# A minibinder against a YbaK domain surface

A phenylalanine set among lysines and arginines was the most distinctive feature of the site. It belonged to the target, a YbaK/aminoacyl-tRNA synthetase-associated domain-containing protein from a Chloroflexia bacterium. All structures and binding effects described here were computed predictions, and none was measured.

Target sequence: MSETVTPDGAKQRMIDLMDTVGADYKVYTHRPIRNYDDAELARQESGFTGTESKSLVLKSGDAVIVYVTLAGRRVDFKAVRAHLGGPKPKILGDEELWSRFAAEPGAAYPFGFDEDVRIYVDPDIYGAGWLLLSLVLPTETVQIRGSDIRKVFAHVANPVEEVTTFNAALSTSN

Starting binder, 68 residues: MEKARELLEEFLKIFPEFKVTVRIYEKDGIVYFEVEYYDDDPAQEDDDFFEFLWKNFGGYRFKIIEAQ

A model of the two together, with the target as the first chain:
Amino acid sequence: MSETVTPDGAKQRMIDLMDTVGADYKVYTHRPIRNYDDAELARQESGFTGTESKSLVLKSGDAVIVYVTLAGRRVDFKAVRAHLGGPKPKILGDEELWSRFAAEPGAAYPFGFDEDVRIYVDPDIYGAGWLLLSLVLPTETVQIRGSDIRKVFAHVANPVEEVTTFNAALSTSN
Amino acid sequence: MEKARELLEEFLKIFPEFKVTVRIYEKDGIVYFEVEYYDDDPAQEDDDFFEFLWKNFGGYRFKIIEAQ
């Protein structure tokens, strides 16, 4: 069962989860980030650093899943499909992403959404000293200890599975 | 608009298997890449295309959408 999500509601759920597990994190408010140039400027202007994460929201039939990995890593959709065992996964469309997550493309986030959404995690994110992730809107970023996001995933009601097979090479020539 | 077309051409050199029709237009400050797919076209190319634009299309807001 999903409902229309608001930015403030989603933000508060993320904050509540991080607080509940005692995560070491900080929130930064900055210029809108809508590409990597914006991200560089935001970091310079606001003084935060870290490893960028990527949260890719996929739909397979009626199922919605989120794959959390490091920015710039290519996702292997065939491996995802083989693991899920269902219809061909597609990137969730902008309207549904907004209504279900209050997120723009590029600003999807890794937790704090409906518990019926399954989460798949690239465990390489846990090795970041500081991991950067969206706080719902393109103007807010969470800087969290990589080891502490593991605590969040252990706490959420969502099904969470670590996967090492969802990333592909950047360019695949045949 | 010229920047968007140039980037599409660059992307297609890297991903020659991306054999789809792309229509480019601008509305309300957003550059749209309207892509027509065949049944077997994987969503993989959408993610690759998005990441390529996110890295290279600095200073612009864009969306990739499927054609009707």
């Amino acid at each position: 069962m999903s409902e229309t999500v608001t930015p403030d509601g989603a933000k508060q759920r993320m904050i509540d989860l991080m607080d509940t597990v005692g995560a070491d994190y900080k929130v930064y408010t900055h210029r809108p980030i809508r590409n990597y140039d914006d991200a560089e400027l935001a970091r310079q202007e606001s003084g935060f650093t870290g490893t960028e994460s990527k949260s890719l929201v996929l739909k397979s039939g009626d199922a919605v899943i989120v794959y959390v990995t490091l920015a710039g890593r290519r996702v292997d959709f065939k491996a995802v499909r083989a693991h899920l065992g269902g219809p061909k996964p597609k990137i969730l469309g902008d309207e549904e992403l907004w209504s279900r997550f209050a997120a723009e493309p590029g600003a999807a986030y890794p937790f704090g959404f409906d518990e019926d959404v399954r989460i798949y995690v690239d465990p390489d994110i846990y090795g970041a000293g500081w991991l950067l992730l969206s706080l719902v809107l393109p103007t807010e970023t969470v800087q969290i200890r990589g080891s502490d996001i593991r605590k969040v995933f252990a706490h959420v009601a969502n099904p969470v599975e670590e996967v090492t097979t969802f990333n592909a090479a950047l360019s695949t020539s045949n | 608009m010229e920047k968007a077309r140039e980037l599409l051409e660059e992307f297609l050199k890297i991903f020659p298997e991306f054999k789809v029709t792309v229509r480019i237009y601008e509305k309300d400050g957003i550059v749209y890449f309207e892509v027509e797919y065949y049944d077997d076209d994987p969503a993989q190319e959408d993610d690759d295309f998005f990441e390529f634009l996110w890295k290279n299309f600095g200073g612009y807001r864009f969306k990739i959408i499927e054609a009707q």

In the starting model, the binder's second helix ran from that phenylalanine, target F77, past target K54 to target Y36. Each candidate was made from the best design so far, called the baseline, and compared with it.

## The third strand and the loop at position 15

The first candidate carried E66→D in the binder's third strand, where the glutamate had grazed target K90. The predicted outcome was a large loss of binding. The complex could no longer be modelled with confidence. Aspartate keeps the charge but is shorter and less suited to strands, so the cost may have been structural; the faint original contact did not explain it.

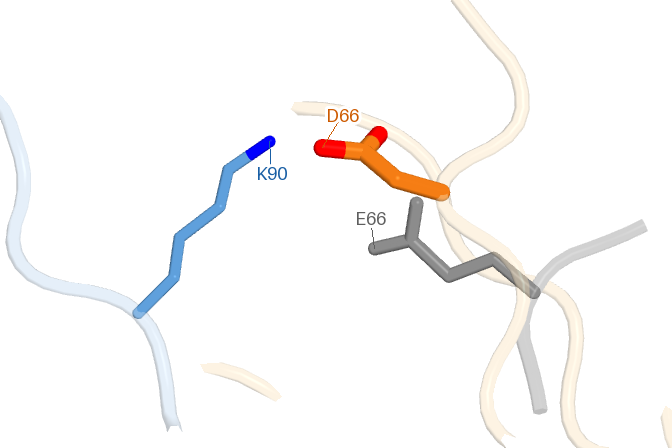
Binder E66→D, overlaid on the baseline pose near target K90, with the old side chain in gray, the new one in orange and the target in blue. Each close-up shows one of several predicted models, with close polar atoms joined by dashes; the description keeps to bonds found in a majority of the models.

The neighbouring mutation, I65→K, replaced an isoleucine that had no persistent contact with the target. Predicted binding was sharply down, and the binder's placement became uncertain. Putting a charge in place of a hydrophobic strand residue may have disturbed the binder's own core.

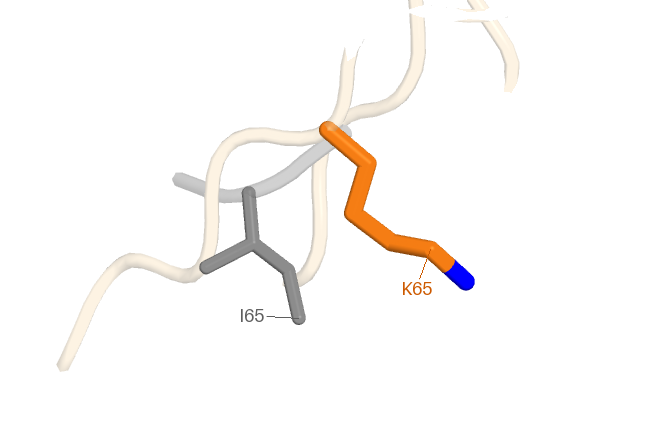
Binder I65→K, overlaid on the baseline pose, with no target residue near enough to draw.

The next candidate combined F15→Y and K63→A. Binder F15 had brushed target R74, L170 and S171, and binder K63 had lightly touched target D94. Together they were a predicted setback, with no reliable binding position. Either the added hydroxyl or the lost positive charge could have been responsible, and the starting design remained the baseline.

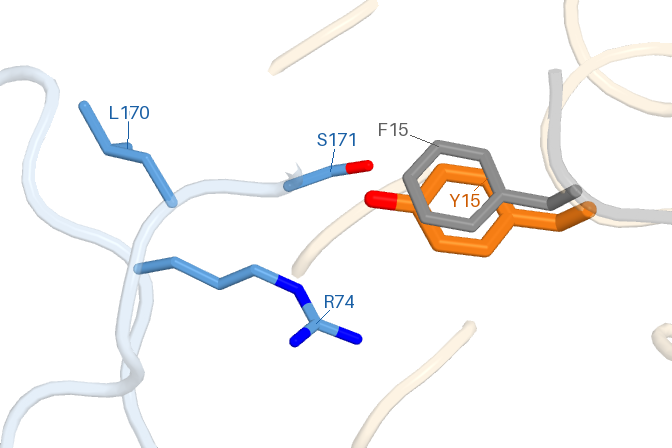
Binder F15→Y with target R74, L170 and S171.

## The ends of the second helix

P42→G altered the beginning of the binder's second helix, where the proline had made marginal contact with target K88. Against the baseline, the modelled outcome was a gain. The glycine had no lasting contact of its own, so the benefit may have come from backbone freedom that let nearby residues settle against the target. The mutation was carried forward.

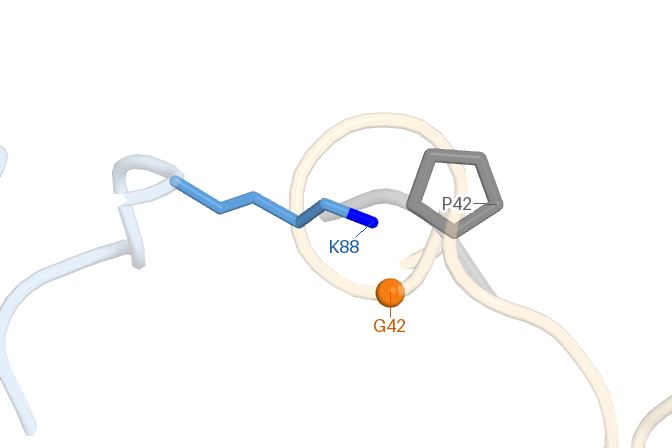
Binder P42→G with target K88.

A43→D and W54→F were then introduced together. Binder A43 had rested on target F77. Binder W54 had lain against target I33, R34, N35, Y36 and G106, with a backbone-to-backbone hydrogen bond to Y36. Predicted binding fell steeply, and no convincing arrangement of the complex emerged. A carboxylate is a poor partner for a phenyl face, and phenylalanine covers less surface than tryptophan, but the two effects could not be separated.

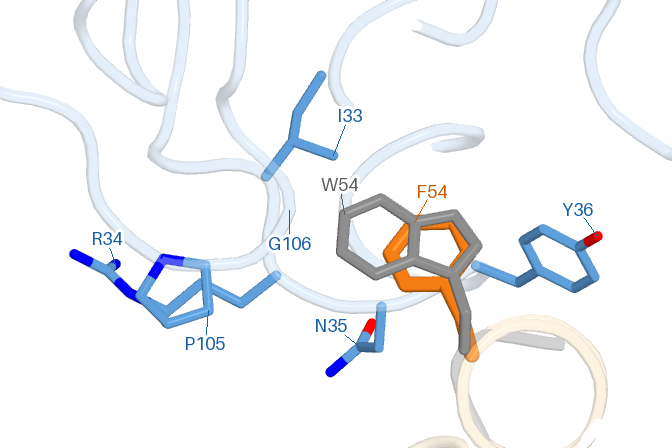
Binder W54→F with target I33, R34, N35, Y36, P105 and G106.

Another pair joined E36→K, in the binder's second strand, with F57→A, in the loop after the helix. The glutamate had no regular target partner, and the phenylalanine had only skimmed target N35. The prediction was an improvement. Neither new side chain engaged the target, but the backbone of binder G58 gained a hydrogen bond to target N35. Removing the bulky ring might have let the loop move closer, although neither mutation was tested alone. Both entered the baseline.

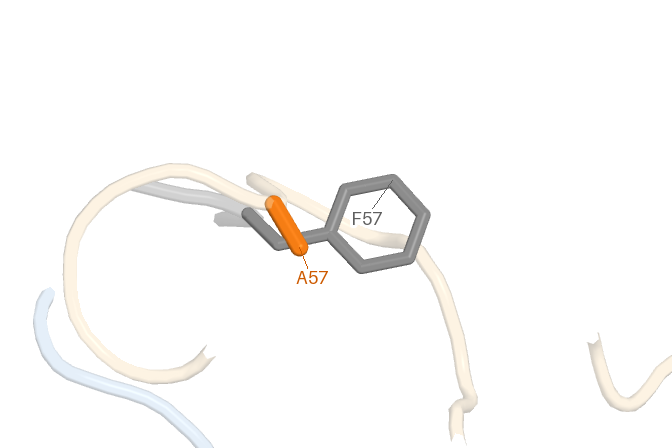
Binder F57→A, with no target residue within drawing range.

## The helix face toward target K54 and P105

D47→E lengthened a binder side chain that had formed a salt bridge with target K54 and leaned on target L56 and F77. The computed outcome was a wash. Glutamate kept these interactions, while binder E51 lost its packing against target K54. The position apparently accommodated either length of acid, and the baseline kept its aspartate.

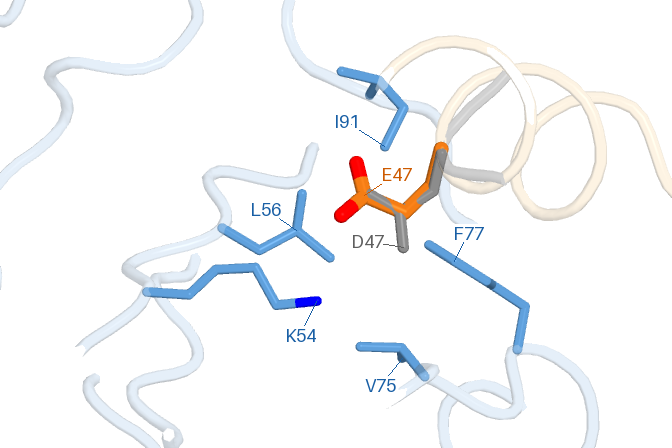
Binder D47→E with target K54, L56, V75, F77 and I91.

F50→K replaced a binder ring that had covered target P105 and G106. Predicted binding was far lower. The lysine found no stable partner, and binder D47 lost contact with target L56. Proline and glycine offer a compact, uncharged surface that suits an aromatic ring but probably gave a flexible, charged chain little to hold.

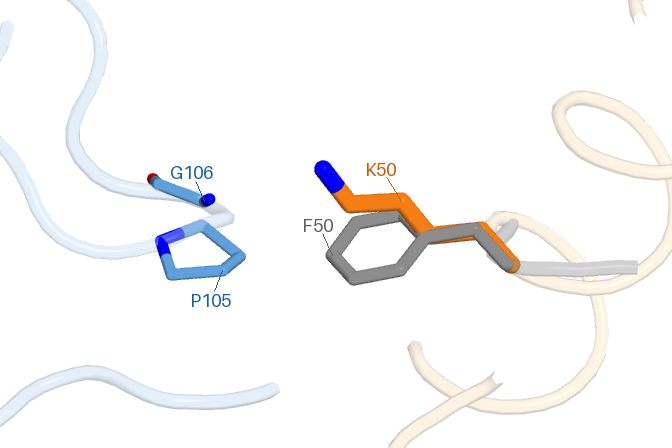
Binder F50→K with target P105 and G106.

E51→A removed the binder's other acid at target K54, which had both lain against that lysine and formed a salt bridge with it. This was a major predicted setback. The alanine did not engage the target, and binder F15 lost contact with target R74, although binder D40 gained packing against target K88. The likely inference was that D47 alone could not make up for the missing salt bridge.

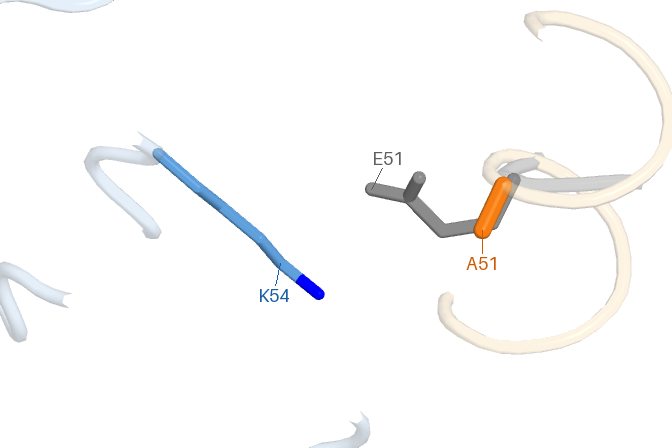
Binder E51→A with target K54.

## Around target R74, F77 and K88

F15→Q changed a binder loop residue that, in the current baseline, sat against target R74. The predicted outcome was a loss. Glutamine only grazed the arginine, and packing was also lost between binder D47 and target L56 and between binder E51 and target K54. A phenyl ring can lie flat along an arginine side chain, support that a flexible amide probably could not supply.

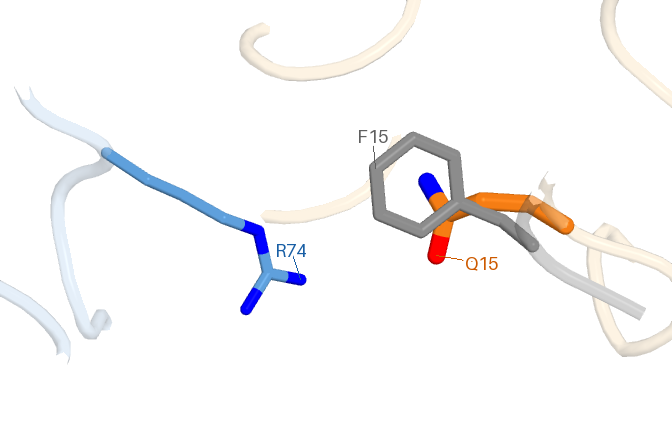
Binder F15→Q with target R74.

Q44→W replaced a binder glutamine that had touched target F77 and hydrogen-bonded to the backbone of target V75 and F77. Modelled binding was down. The tryptophan reached target F77, K78 and K88, and binder K55 gained contact with target Y36. However, the backbone hydrogen bonds disappeared, as did the salt bridge from binder D40 to target K88 and the contact of binder A43 with target F77. Added bulk apparently did not repay the loss of a well-placed amide.

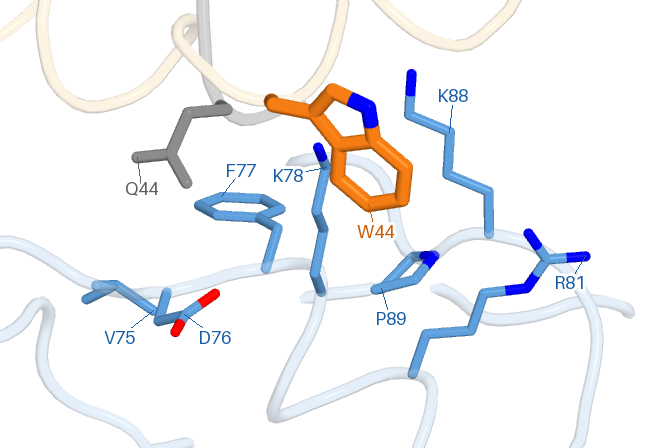
Binder Q44→W with target V75, D76, F77, K78, R81, K88 and P89.

G42→N revisited the beginning of the helix, where the binder's glycine had no consistent target contact. It was predicted to be a neutral change. Asparagine brushed target K90, binder D40 and D41 gained packing against target K88, and D41 formed a salt bridge with target R81. Meanwhile, binder F15 and D48 lost packing against target R74, so the changes may have cancelled. Since asparagine served about as well as glycine, the earlier gain may have come mainly from removing proline. Glycine stayed in the baseline.

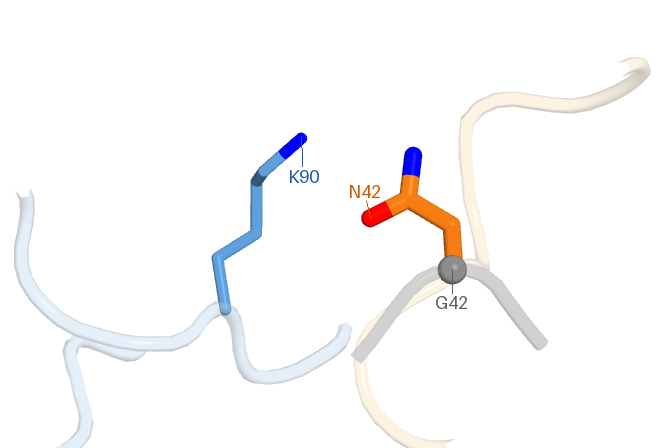
Binder G42→N with target K90.

## From target P105 and Y36 back along the helix

F50→M put a flexible hydrophobic chain in place of the binder ring on target P105 and G106. Relative to the baseline, the predicted result was a loss. Methionine did not maintain contact with the target. Binder E51 and K55 gained contacts with target Y36, including a hydrogen bond from E51, which lost its packing against target K54. The penalty was smaller than with lysine, suggesting that hydrophobicity helped but that the ring's shape also mattered.

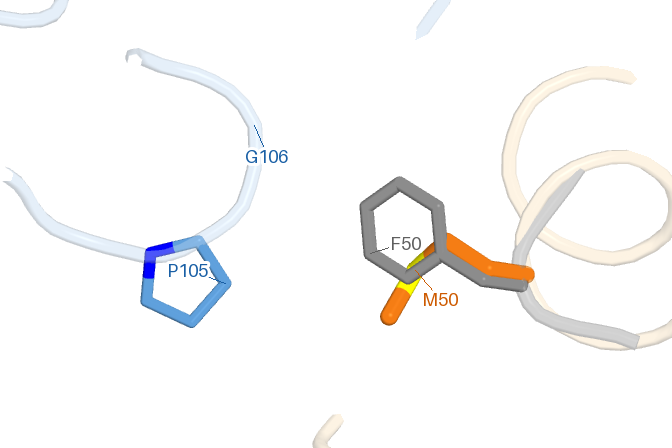
Binder F50→M with target P105 and G106.

W54→Y changed the binder tryptophan that spanned target I33 through Y36 and reached G106. Predicted binding declined. Tyrosine kept the contacts with target R34, N35 and Y36 and the backbone hydrogen bond, but no longer reached I33 or G106. The larger indole seemed necessary to bridge the two target loops, a reading also consistent with the earlier candidate containing W54→F.

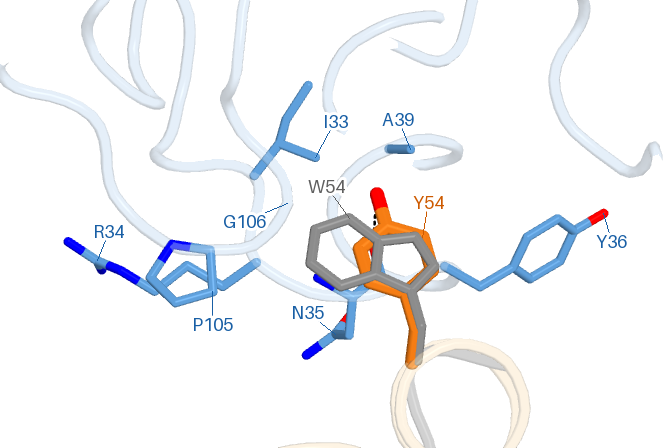
Binder W54→Y with target I33, R34, N35, Y36, A39, P105 and G106.

E45→V replaced a glutamate in the binder's second helix that had no sustained target contact. The prediction was a large improvement. Valine likewise stayed clear of the target, but binder D40 gained packing against target K88 and binder K63 formed a salt bridge with target D94. Binder E51 lost packing against target K54 while keeping its salt bridge. The effect was presumably indirect, perhaps through better packing within the binder or less repulsion in an acidic stretch. The mutation was retained.

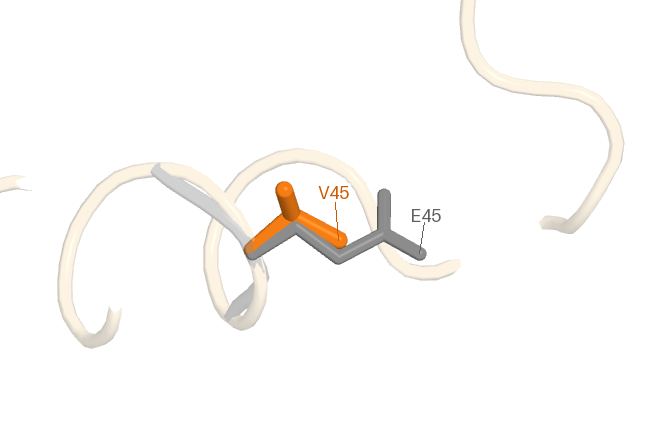
Binder E45→V, with no target residue close enough to show.

## The interface as a whole

The best design carried E36→K, P42→G, E45→V and F57→A. Its interface was modelled with confidence, and its predicted binding was far better than that of the starting design.

Final binder: MEKARELLEEFLKIFPEFKVTVRIYEKDGIVYFEVKYYDDDGAQVDDDFFEFLWKNAGGYRFKIIEAQ

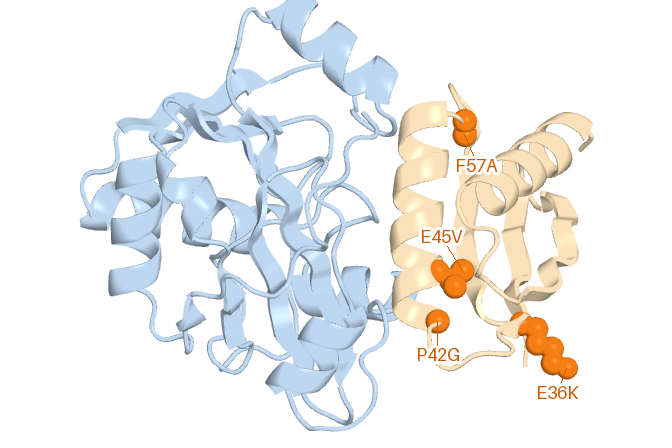
The final complex, with the target in pale blue, the binder in pale orange and the side chains that differ from the start as orange spheres.

The predictions favored aromatic side chains at three binder positions: tryptophan at 54 across target I33 to Y36 and G106, phenylalanine at 50 on target P105 and G106, and phenylalanine at 15 against target R74. They also favored acids facing target K54, with glutamate at binder position 51 and either acid at 47, and a glutamine at 44 to hydrogen-bond with the backbone of target V75 and F77.

In the final model, further salt bridges joined binder D40 to target R81 and K88, binder D48 to target R74, and binder K63 to target D94. Binder A43 lay against target F77, and the backbone of binder G58 bonded to target N35. None of these positions was mutated alone, so their side-chain requirements were less certain.

The predictions disfavored shrinking or replacing the contacting rings, removing the acid at binder position 51, putting a bulky ring at 44, and introducing lysine at 65 or aspartate at 66. The changes they favored lay beside the direct contacts: glycine or asparagine in place of proline at 42, valine at 45, and lysine at 36 together with alanine at 57.